Interviewer: The surface this nanobody covers is a patch of loops and helices on cytochrome c from Oxalobacteraceae, where hydrophobic side chains lie among charged ones.

The target is: MINLNKLMQKLVLAALALSAQAVLAQDTLEAGKKLFTESAVPACALCHRLKHADAAGEIGPVLDELRPDAAQVEKAIRNGIGQMPAFTTLSESDIKLLAKYVSEVAGK

The starting binder is: QLQLVESGGGLVQAGGSMRLSCAASGSISNYLMGWHRQAPGKQRELVAAIFDGFYSYDDSVKGRFTISRDNTKNTVYLQMNSLKVEDTAVYYCARRDNDPAGQKYWGQGTQVTVSS

The two are predicted to dock like this:
Amino acid sequence: MINLNKLMQKLVLAALALSAQAVLAQDTLEAGKKLFTESAVPACALCHRLKHADAAGEIGPVLDELRPDAAQVEKAIRNGIGQMPAFTTLSESDIKLLAKYVSEVAGK
Amino acid sequence: QLQLVESGGGLVQAGGSMRLSCAASGSISNYLMGWHRQAPGKQRELVAAIFDGFYSYDDSVKGRFTISRDNTKNTVYLQMNSLKVEDTAVYYCARRDNDPAGQKYWGQGTQVTVSS
Repeated sequence: MINLNKLMQKLVLAALALSAQAVLAQDTLEAGKKLFTESAVPACALCHRLKHADAAGEIGPVLDELRPDAAQVEKAIRNGIGQMPAFTTLSESDIKLLAKYVSEVAGK
Repeated sequence: QLQLVESGGGLVQAGGSMRLSCAASGSISNYLMGWHRQAPGKQRELVAAIFDGFYSYDDSVKGRFTISRDNTKNTVYLQMNSLKVEDTAVYYCARRDNDPAGQKYWGQGTQVTVSS
């Protein structure tokens, strides 16, 4: 005889775990969007198009088509390139969060 | 009006290599350039993109395909190695202007057919 109470408990625990992972992923994306649109100076959204951030900048390449990986984003933020300045006031954690955000949402 | 002309396509056996070229009638410097492909019955998909020293690849082609450019010849290349039957498609070159309309210029395409 299958123990229906234990089966139901396992199904409930699995459902709760999946829901918690979805909430944490949403918080990370919201933090990255805020950095991209608000906290960086100048804001990344002023120069770059990125659909997830509702960004429509016209100066830099469209990020949804370039689709840089995290390492490329970090390099550009730290060093600047061409008309893109180096962002010397961002913390290391902010740089890594921006890089993770852009690389994960570009082109999706 | 900018024109893009692809060349280098054809028939190749699986495991083989092929190099595509995209000759532009104007400058490609400071523009986002890309290769797209469209297999029969599928939507056109981005394969590789390049802007300045930055580039990316679709996961299905990473490690096998290399995008490059020669700004003095206004030409973009796609080196395709370890070709698979699944790479069979019409390959299109594109240039994206940075304006708000997001206008994209397309070539006519070049057929790549990979036989087993």

How do they meet?

Designer: The binder's CDR2 lies over target Pro61, Leu66 and Ile81, while CDR3 reaches target Glu58, Val62 and Glu65. Numbering is sequential along each chain, with no antibody scheme. Every structure and outcome here is a computed prediction, plausible but unconfirmed by measurement.

Interviewer: The first round mutates binder Ser56 to Asp and Asn98 to Lys. How does that change binding?

Designer: Ser56, in CDR2, hydrogen-bonds to the backbone of target Leu66 and rests against target Arg67. Asn98, in CDR3, skims the target loop from Glu58 to Pro61. The pair sharply erodes predicted binding. No reliable pose emerges, and this round cannot apportion the blame.

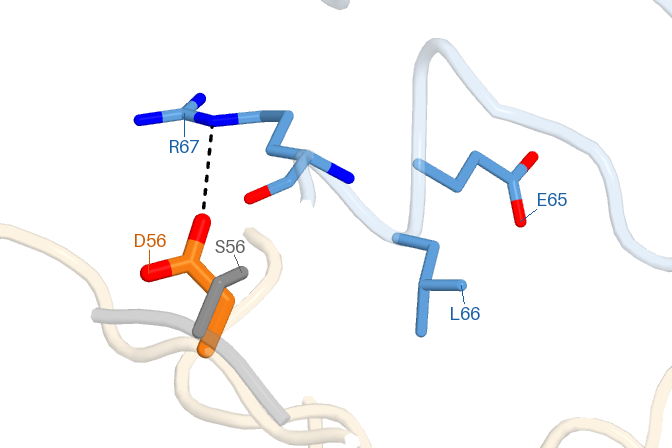
Binder Ser56 to Asp near target Glu65, Leu66 and Arg67, with the old side chain gray, the new one orange and target residues blue. Dashes in these pictures mark polar contacts in a single prediction; the text counts only contacts that most of the models share.

Interviewer: Does Asp99 to Gly with Pro100 to Gly give better affinity than the start?

Designer: In CDR3, Asp99 grazes target Arg49 and Glu58, and Pro100 leans on that glutamate. Yes, predicted affinity is better, and this becomes the running best. Gly99 makes a backbone-to-backbone hydrogen bond with Glu58, while Gly100 just brushes Arg49. Flexibility may let the loop settle, though neither mutation can take sole credit.

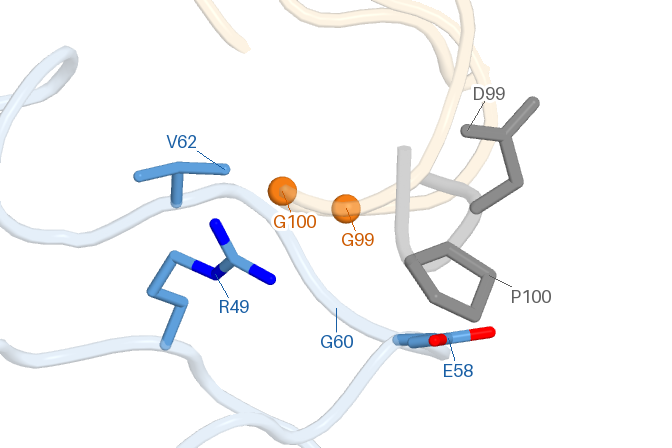
Binder Asp99 to Gly and Pro100 to Gly near target Arg49, Glu58, Gly60 and Val62, with the old binder overlaid on the new pose.

Interviewer: What's the verdict on Gly100 to Tyr?

Designer: Gly100 has only that faint contact with target Arg49. The prediction is unfavourable, with weaker binding. Tyr100 meets target Glu58 and hydrogen-bonds to Arg49 through its backbone, but binder Arg96 now sits near Arg49, positive beside positive. Lost loop flexibility, perhaps with that repulsion, may outweigh the gains.

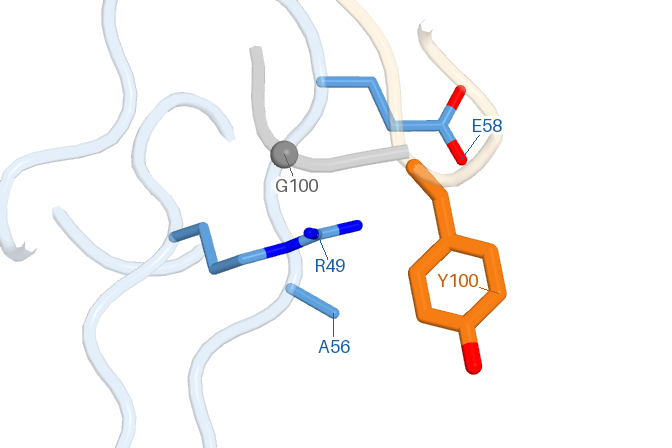
Binder Gly100 to Tyr near target Arg49, Ala56 and Glu58, with the old binder overlaid on the new pose.

Interviewer: How does Ser56 to Glu change binding?

Designer: The serine holds the backbone of target Leu66 and touches Arg67. Replacing it greatly erodes modelled binding, leaving no dependable pose. Glutamate is longer and cannot donate a hydrogen bond as a hydroxyl can, which probably matters more than any attraction to the arginine.

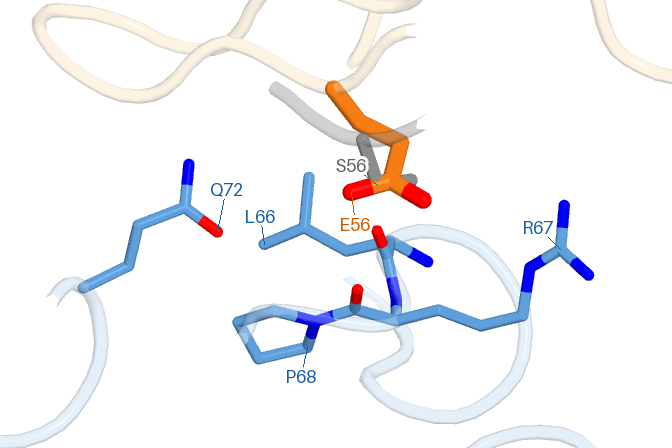
Binder Ser56 to Glu near target Leu66, Arg67, Pro68 and Gln72.

Interviewer: Does Phe51 to Trp give better affinity than the running best?

Designer: Phe51, in CDR2, lies against target Pro61 and Leu66. Yes, computed affinity is better, and Trp51 is carried forward. It keeps those contacts and also reaches target Ile81, so the larger ring likely covers more of this hydrophobic patch.

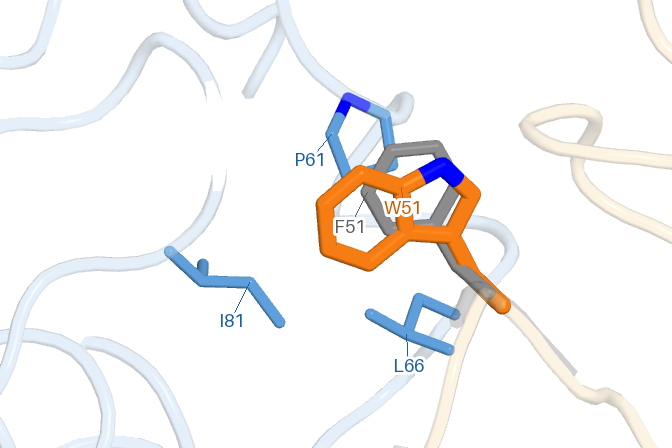
Binder Phe51 to Trp near target Pro61, Leu66 and Ile81.

Interviewer: And the verdict on Ser56 to Ala?

Designer: This removes just the hydroxyl that bonds to target Leu66, beside Arg67. It is very unfavourable, with far weaker predicted binding and no trustworthy pose. Alanine is too small for crowding to be a likely cause, which points to the hydrogen bond itself.

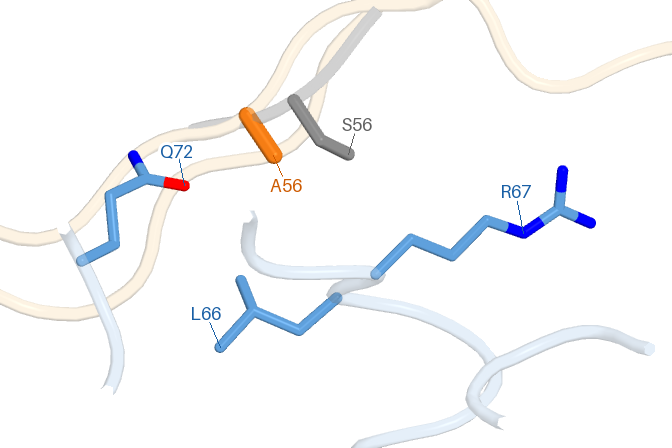
Binder Ser56 to Ala near target Leu66, Arg67 and Gln72.

Interviewer: Briefly, what does Asn98 to Gln do to binding?

Designer: Asn98 sits at the fringe of the target loop from Glu58 to Pro61. The mutation leaves predicted binding about as it is, so asparagine stays. Glutamine skims the same residues, its longer amide apparently finding nothing more to hold.

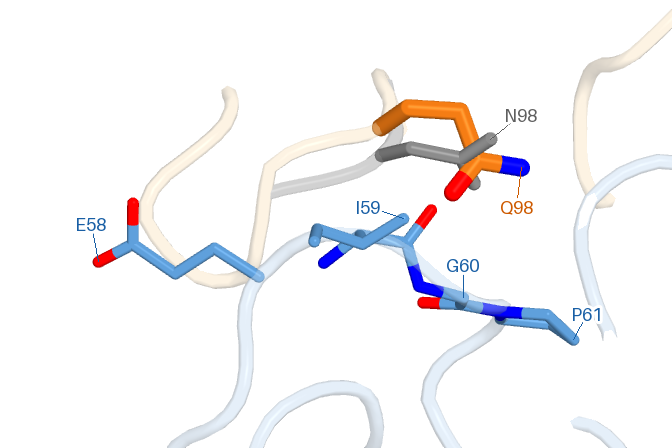
Binder Asn98 to Gln near target Glu58, Ile59, Gly60 and Pro61.

Interviewer: Does Ser56 to Ile improve on the running best?

Designer: The serine is tucked against target Arg67 and bonded to Leu66. No, expected affinity is much poorer, and the binder cannot be placed with confidence. Isoleucine has no hydroxyl, and its branched hydrocarbon presumably suits the target's polar backbone badly.

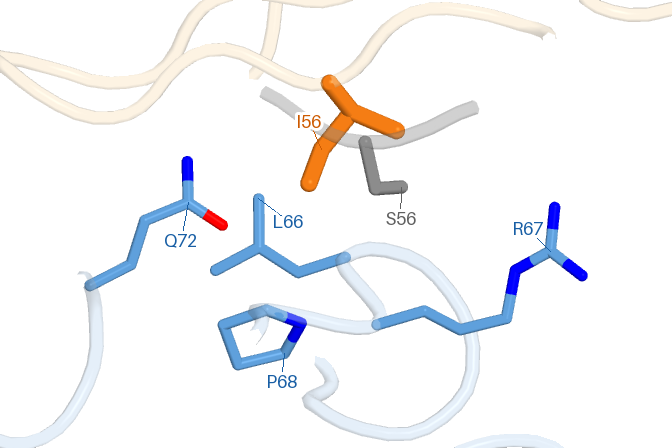
Binder Ser56 to Ile near target Leu66, Arg67, Pro68 and Gln72.

Interviewer: What's the verdict on Tyr55 to Thr with Gly100 to Pro?

Designer: Both hydrogen-bond through their backbones, Tyr55 in CDR2 to target Gln72 and Gly100, in the current running best, to target Arg49. Unfavourable, with much weaker modelled binding. Thr55 keeps its bond, but Pro100 only grazes target Arg49 and Glu58. Binder Leu32 and Trp51 lose target Leu66, and binder Asp52 loses target Ile81, although binder Phe54 gains target Pro68. The hydrophobic centre seems to loosen, and either mutation could contribute.

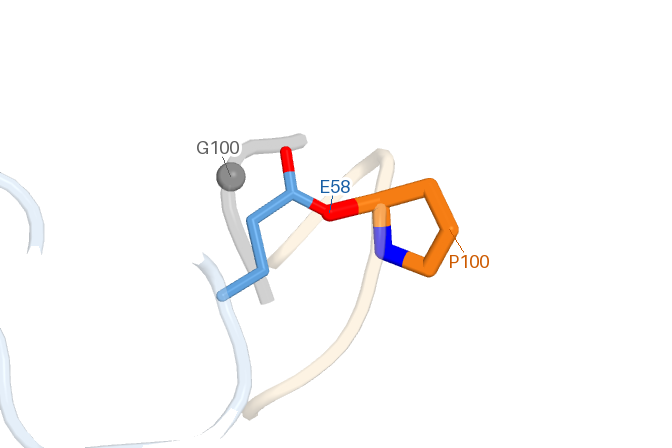
Binder Gly100 to Pro near target Glu58, with the old binder overlaid on the new pose.

Interviewer: How do Ser56 to Glu and Gly100 to Tyr change binding together?

Designer: The old residues hydrogen-bond to target Leu66 and Arg49, respectively. The combination severely erodes predicted binding and gives no credible pose. Each was a setback alone, and losing the serine could be enough to explain a drop this large.

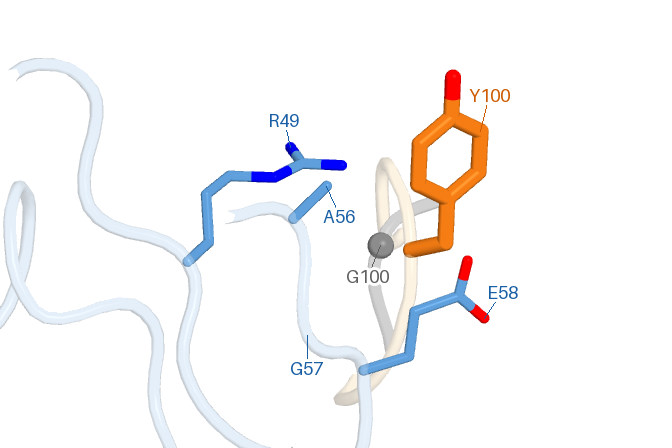
Binder Gly100 to Tyr near target Arg49, Ala56, Gly57 and Glu58, with the variant overlaid on the earlier pose.

Interviewer: Does Ala49 to Lys give this binder better affinity?

Designer: Binder Ala49, in CDR2, makes glancing contact with target Glu65 and Leu66. No, predicted affinity is far poorer. The lysine hydrogen-bonds to their backbones, while binder Phe54 and Arg96 gain packing with target Pro68 and Glu65, respectively. But binder Leu46 loses target Arg67, binder Trp51 loses target Leu66, and Phe54 loses target Ala76. The long side chain probably wedges the surfaces apart, costing more than its bonds repay.

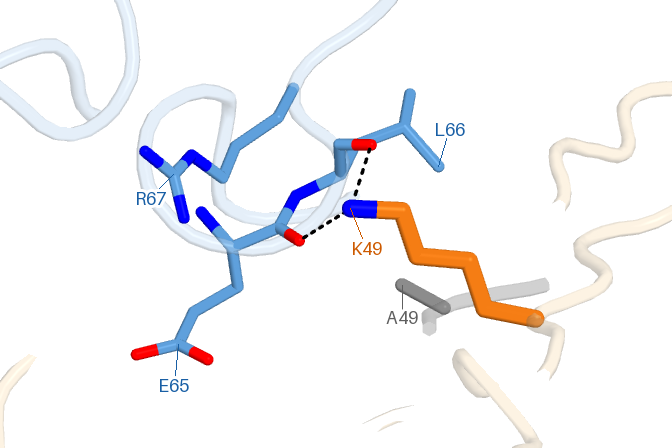
Binder Ala49 to Lys near target Glu65, Leu66 and Arg67.

Interviewer: What's the verdict on Arg96 to His?

Designer: Arg96, in CDR3, lies along target Val62 and forms a salt bridge with target Glu65. Strongly unfavourable, with far weaker computed binding. No convincing pose remains. Histidine is shorter and mostly uncharged, so it likely cannot sustain the bridge.

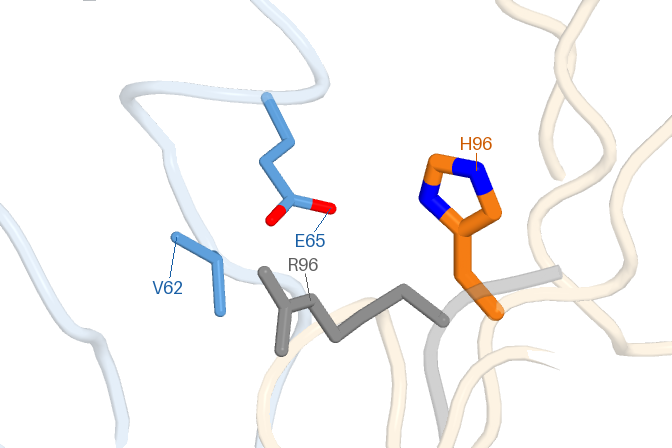
Binder Arg96 to His near target Val62 and Glu65.

Interviewer: And how does Arg96 to Lys change binding?

Designer: It replaces the same arginine, beside target Val62 and bridged to Glu65. It erodes predicted binding, though less than histidine does. Lysine touches both residues but forms no salt bridge, and binder Asn98 gains packing and a hydrogen bond with target Ile59 without making up the difference. Positive charge alone seems insufficient without arginine's reach and broad guanidinium group.

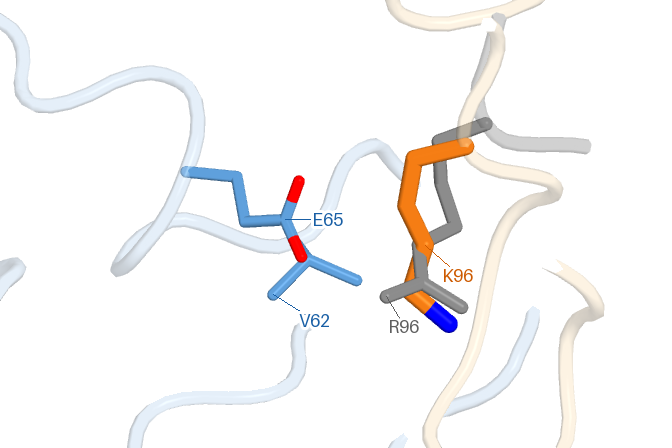
Binder Arg96 to Lys near target Val62 and Glu65.

Interviewer: Does Phe54 to Tyr with Tyr55 to Thr give better affinity than the running best?

Designer: Phe54, in CDR2, nestles among target Leu66, Gln72, Ala76 and Ile81, and Tyr55's backbone bonds to Gln72. No, modelled affinity is poorer. Thr55 keeps that bond, but Tyr54 loses Leu66 and Ala76. Binder Trp51 also leaves Leu66 and binder Ser56 leaves target Arg67, while binder Arg96 gains packing with target Glu65. An added hydroxyl may sit badly in this greasy spot, but the round doesn't separate the mutations.

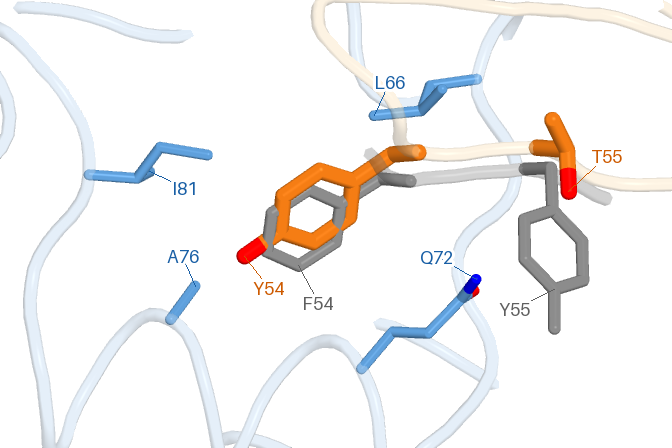
Binder Phe54 to Tyr and Tyr55 to Thr near target Leu66, Gln72, Ala76 and Ile81.

Interviewer: Your verdict on Ser56 to Pro?

Designer: Again the starting point is the serine's bond to target Leu66 and its contact with Arg67. Unfavourable, with much weaker predicted binding and no settled pose. Proline lacks the hydroxyl, like the other replacements, and its ring may also distort the binder's backbone.

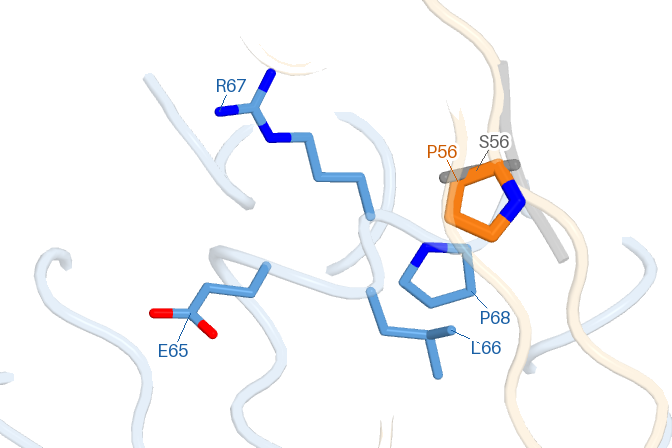
Binder Ser56 to Pro near target Glu65, Leu66, Arg67 and Pro68, with the variant overlaid on the earlier pose.

Interviewer: What do Leu32 to Lys and Ala101 to Lys do to binding?

Designer: Leu32, in CDR1, presses against target Glu65 and Leu66, while Ala101, in CDR3, scarcely reaches target Arg49 and Glu58. Together the mutations heavily erode expected binding, and the pose is uncertain. Lys32 may bury a charge against Leu66, or Lys101 may repel Arg49, but their effects can't be told apart.

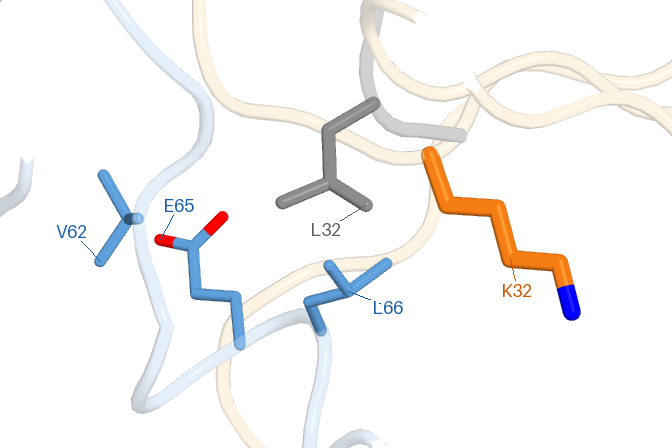
Binder Leu32 to Lys near target Val62, Glu65 and Leu66.

Interviewer: With Trp51 in place, does Gly100 to Tyr alone give better affinity?

Designer: Here Gly100's backbone bonds to target Arg49. No, predicted affinity is poorer. Tyrosine rests on target Glu58 and gives up that bond. Since the earlier Tyr100 had the bond and still fell behind, the likelier common cause is losing glycine's small size and backbone freedom.

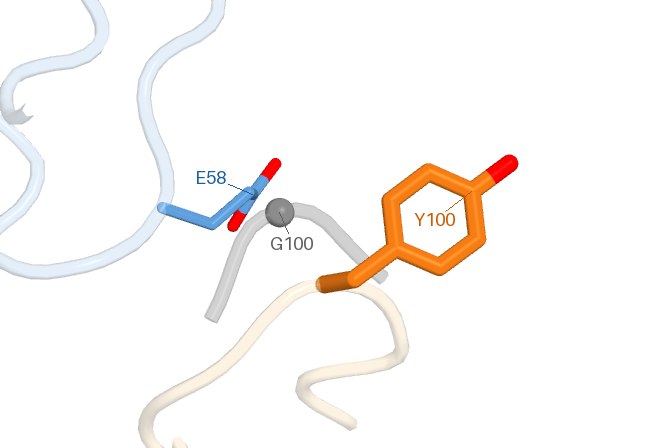
Binder Gly100 to Tyr near target Glu58, with the old binder overlaid on the new pose.

Interviewer: What's the verdict on Gly102 to Leu?

Designer: Gly102, in CDR3, has no consistent contact with the target. Favourable: predicted binding improves, and this becomes the running best. Leucine settles against target Arg49, Glu58 and Val62, and binder Asn98 gains a hydrogen bond to the backbone of target Ile59. The leucine probably fills unused space beside the valine and the hydrocarbon stems of the charged residues.

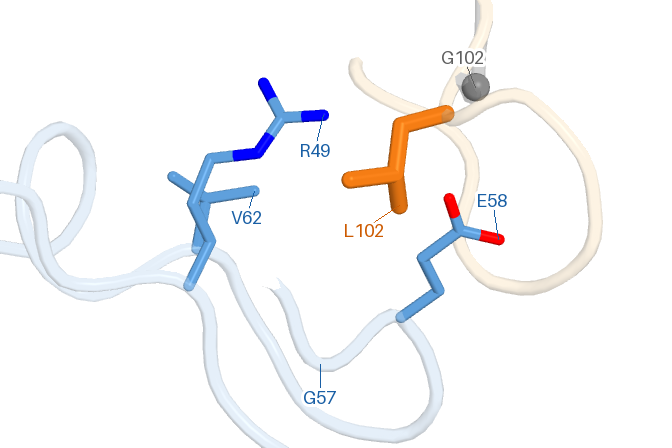
Binder Gly102 to Leu near target Arg49, Gly57, Glu58 and Val62.

Interviewer: Which design is best overall?

Designer: The one combining Phe51 to Trp, Asp99 to Gly, Pro100 to Gly and Gly102 to Leu. Its predicted binding is far better than the start's, with moderate confidence in the modelled interface.

Its sequence is: QLQLVESGGGLVQAGGSMRLSCAASGSISNYLMGWHRQAPGKQRELVAAIWDGFYSYDDSVKGRFTISRDNTKNTVYLQMNSLKVEDTAVYYCARRDNGGALQKYWGQGTQVTVSS

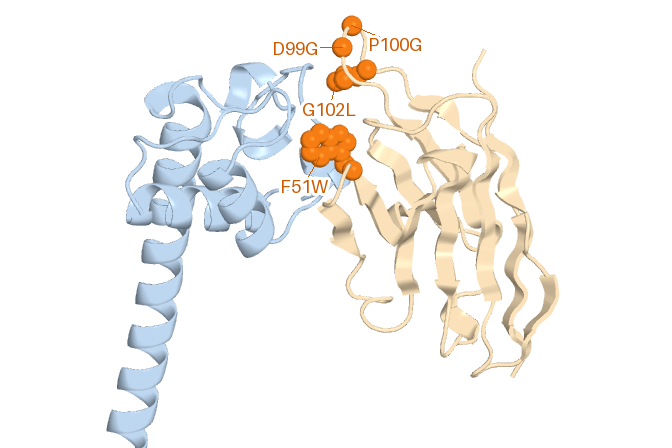
The whole final complex, with the target pale blue, the binder pale orange and side chains that differ from the start as orange spheres.

Interviewer: So what does this target want from a binder?

Designer: The predictions favour close hydrophobic cover around target Leu66 and Ile81, supplied by binder Leu32, Phe54 and a large aromatic, tryptophan, at 51. Beside that patch they favour precise polar partners: binder Ser56, whose hydroxyl meets the Leu66 backbone, and binder Arg96, which joins Lys104 in salt-bridging target Glu65. In CDR3 they favour the glycine pair at 99 and 100, with a leucine at 102 reaching target Val62.

They argue against Glu, Ala, Ile or Pro at binder position 56, a shorter substitute for Arg96, tyrosine at 100, and a long charged side chain in place of Ala49. A new hydrogen bond appears to be a poor trade if it loosens the packing around target Leu66.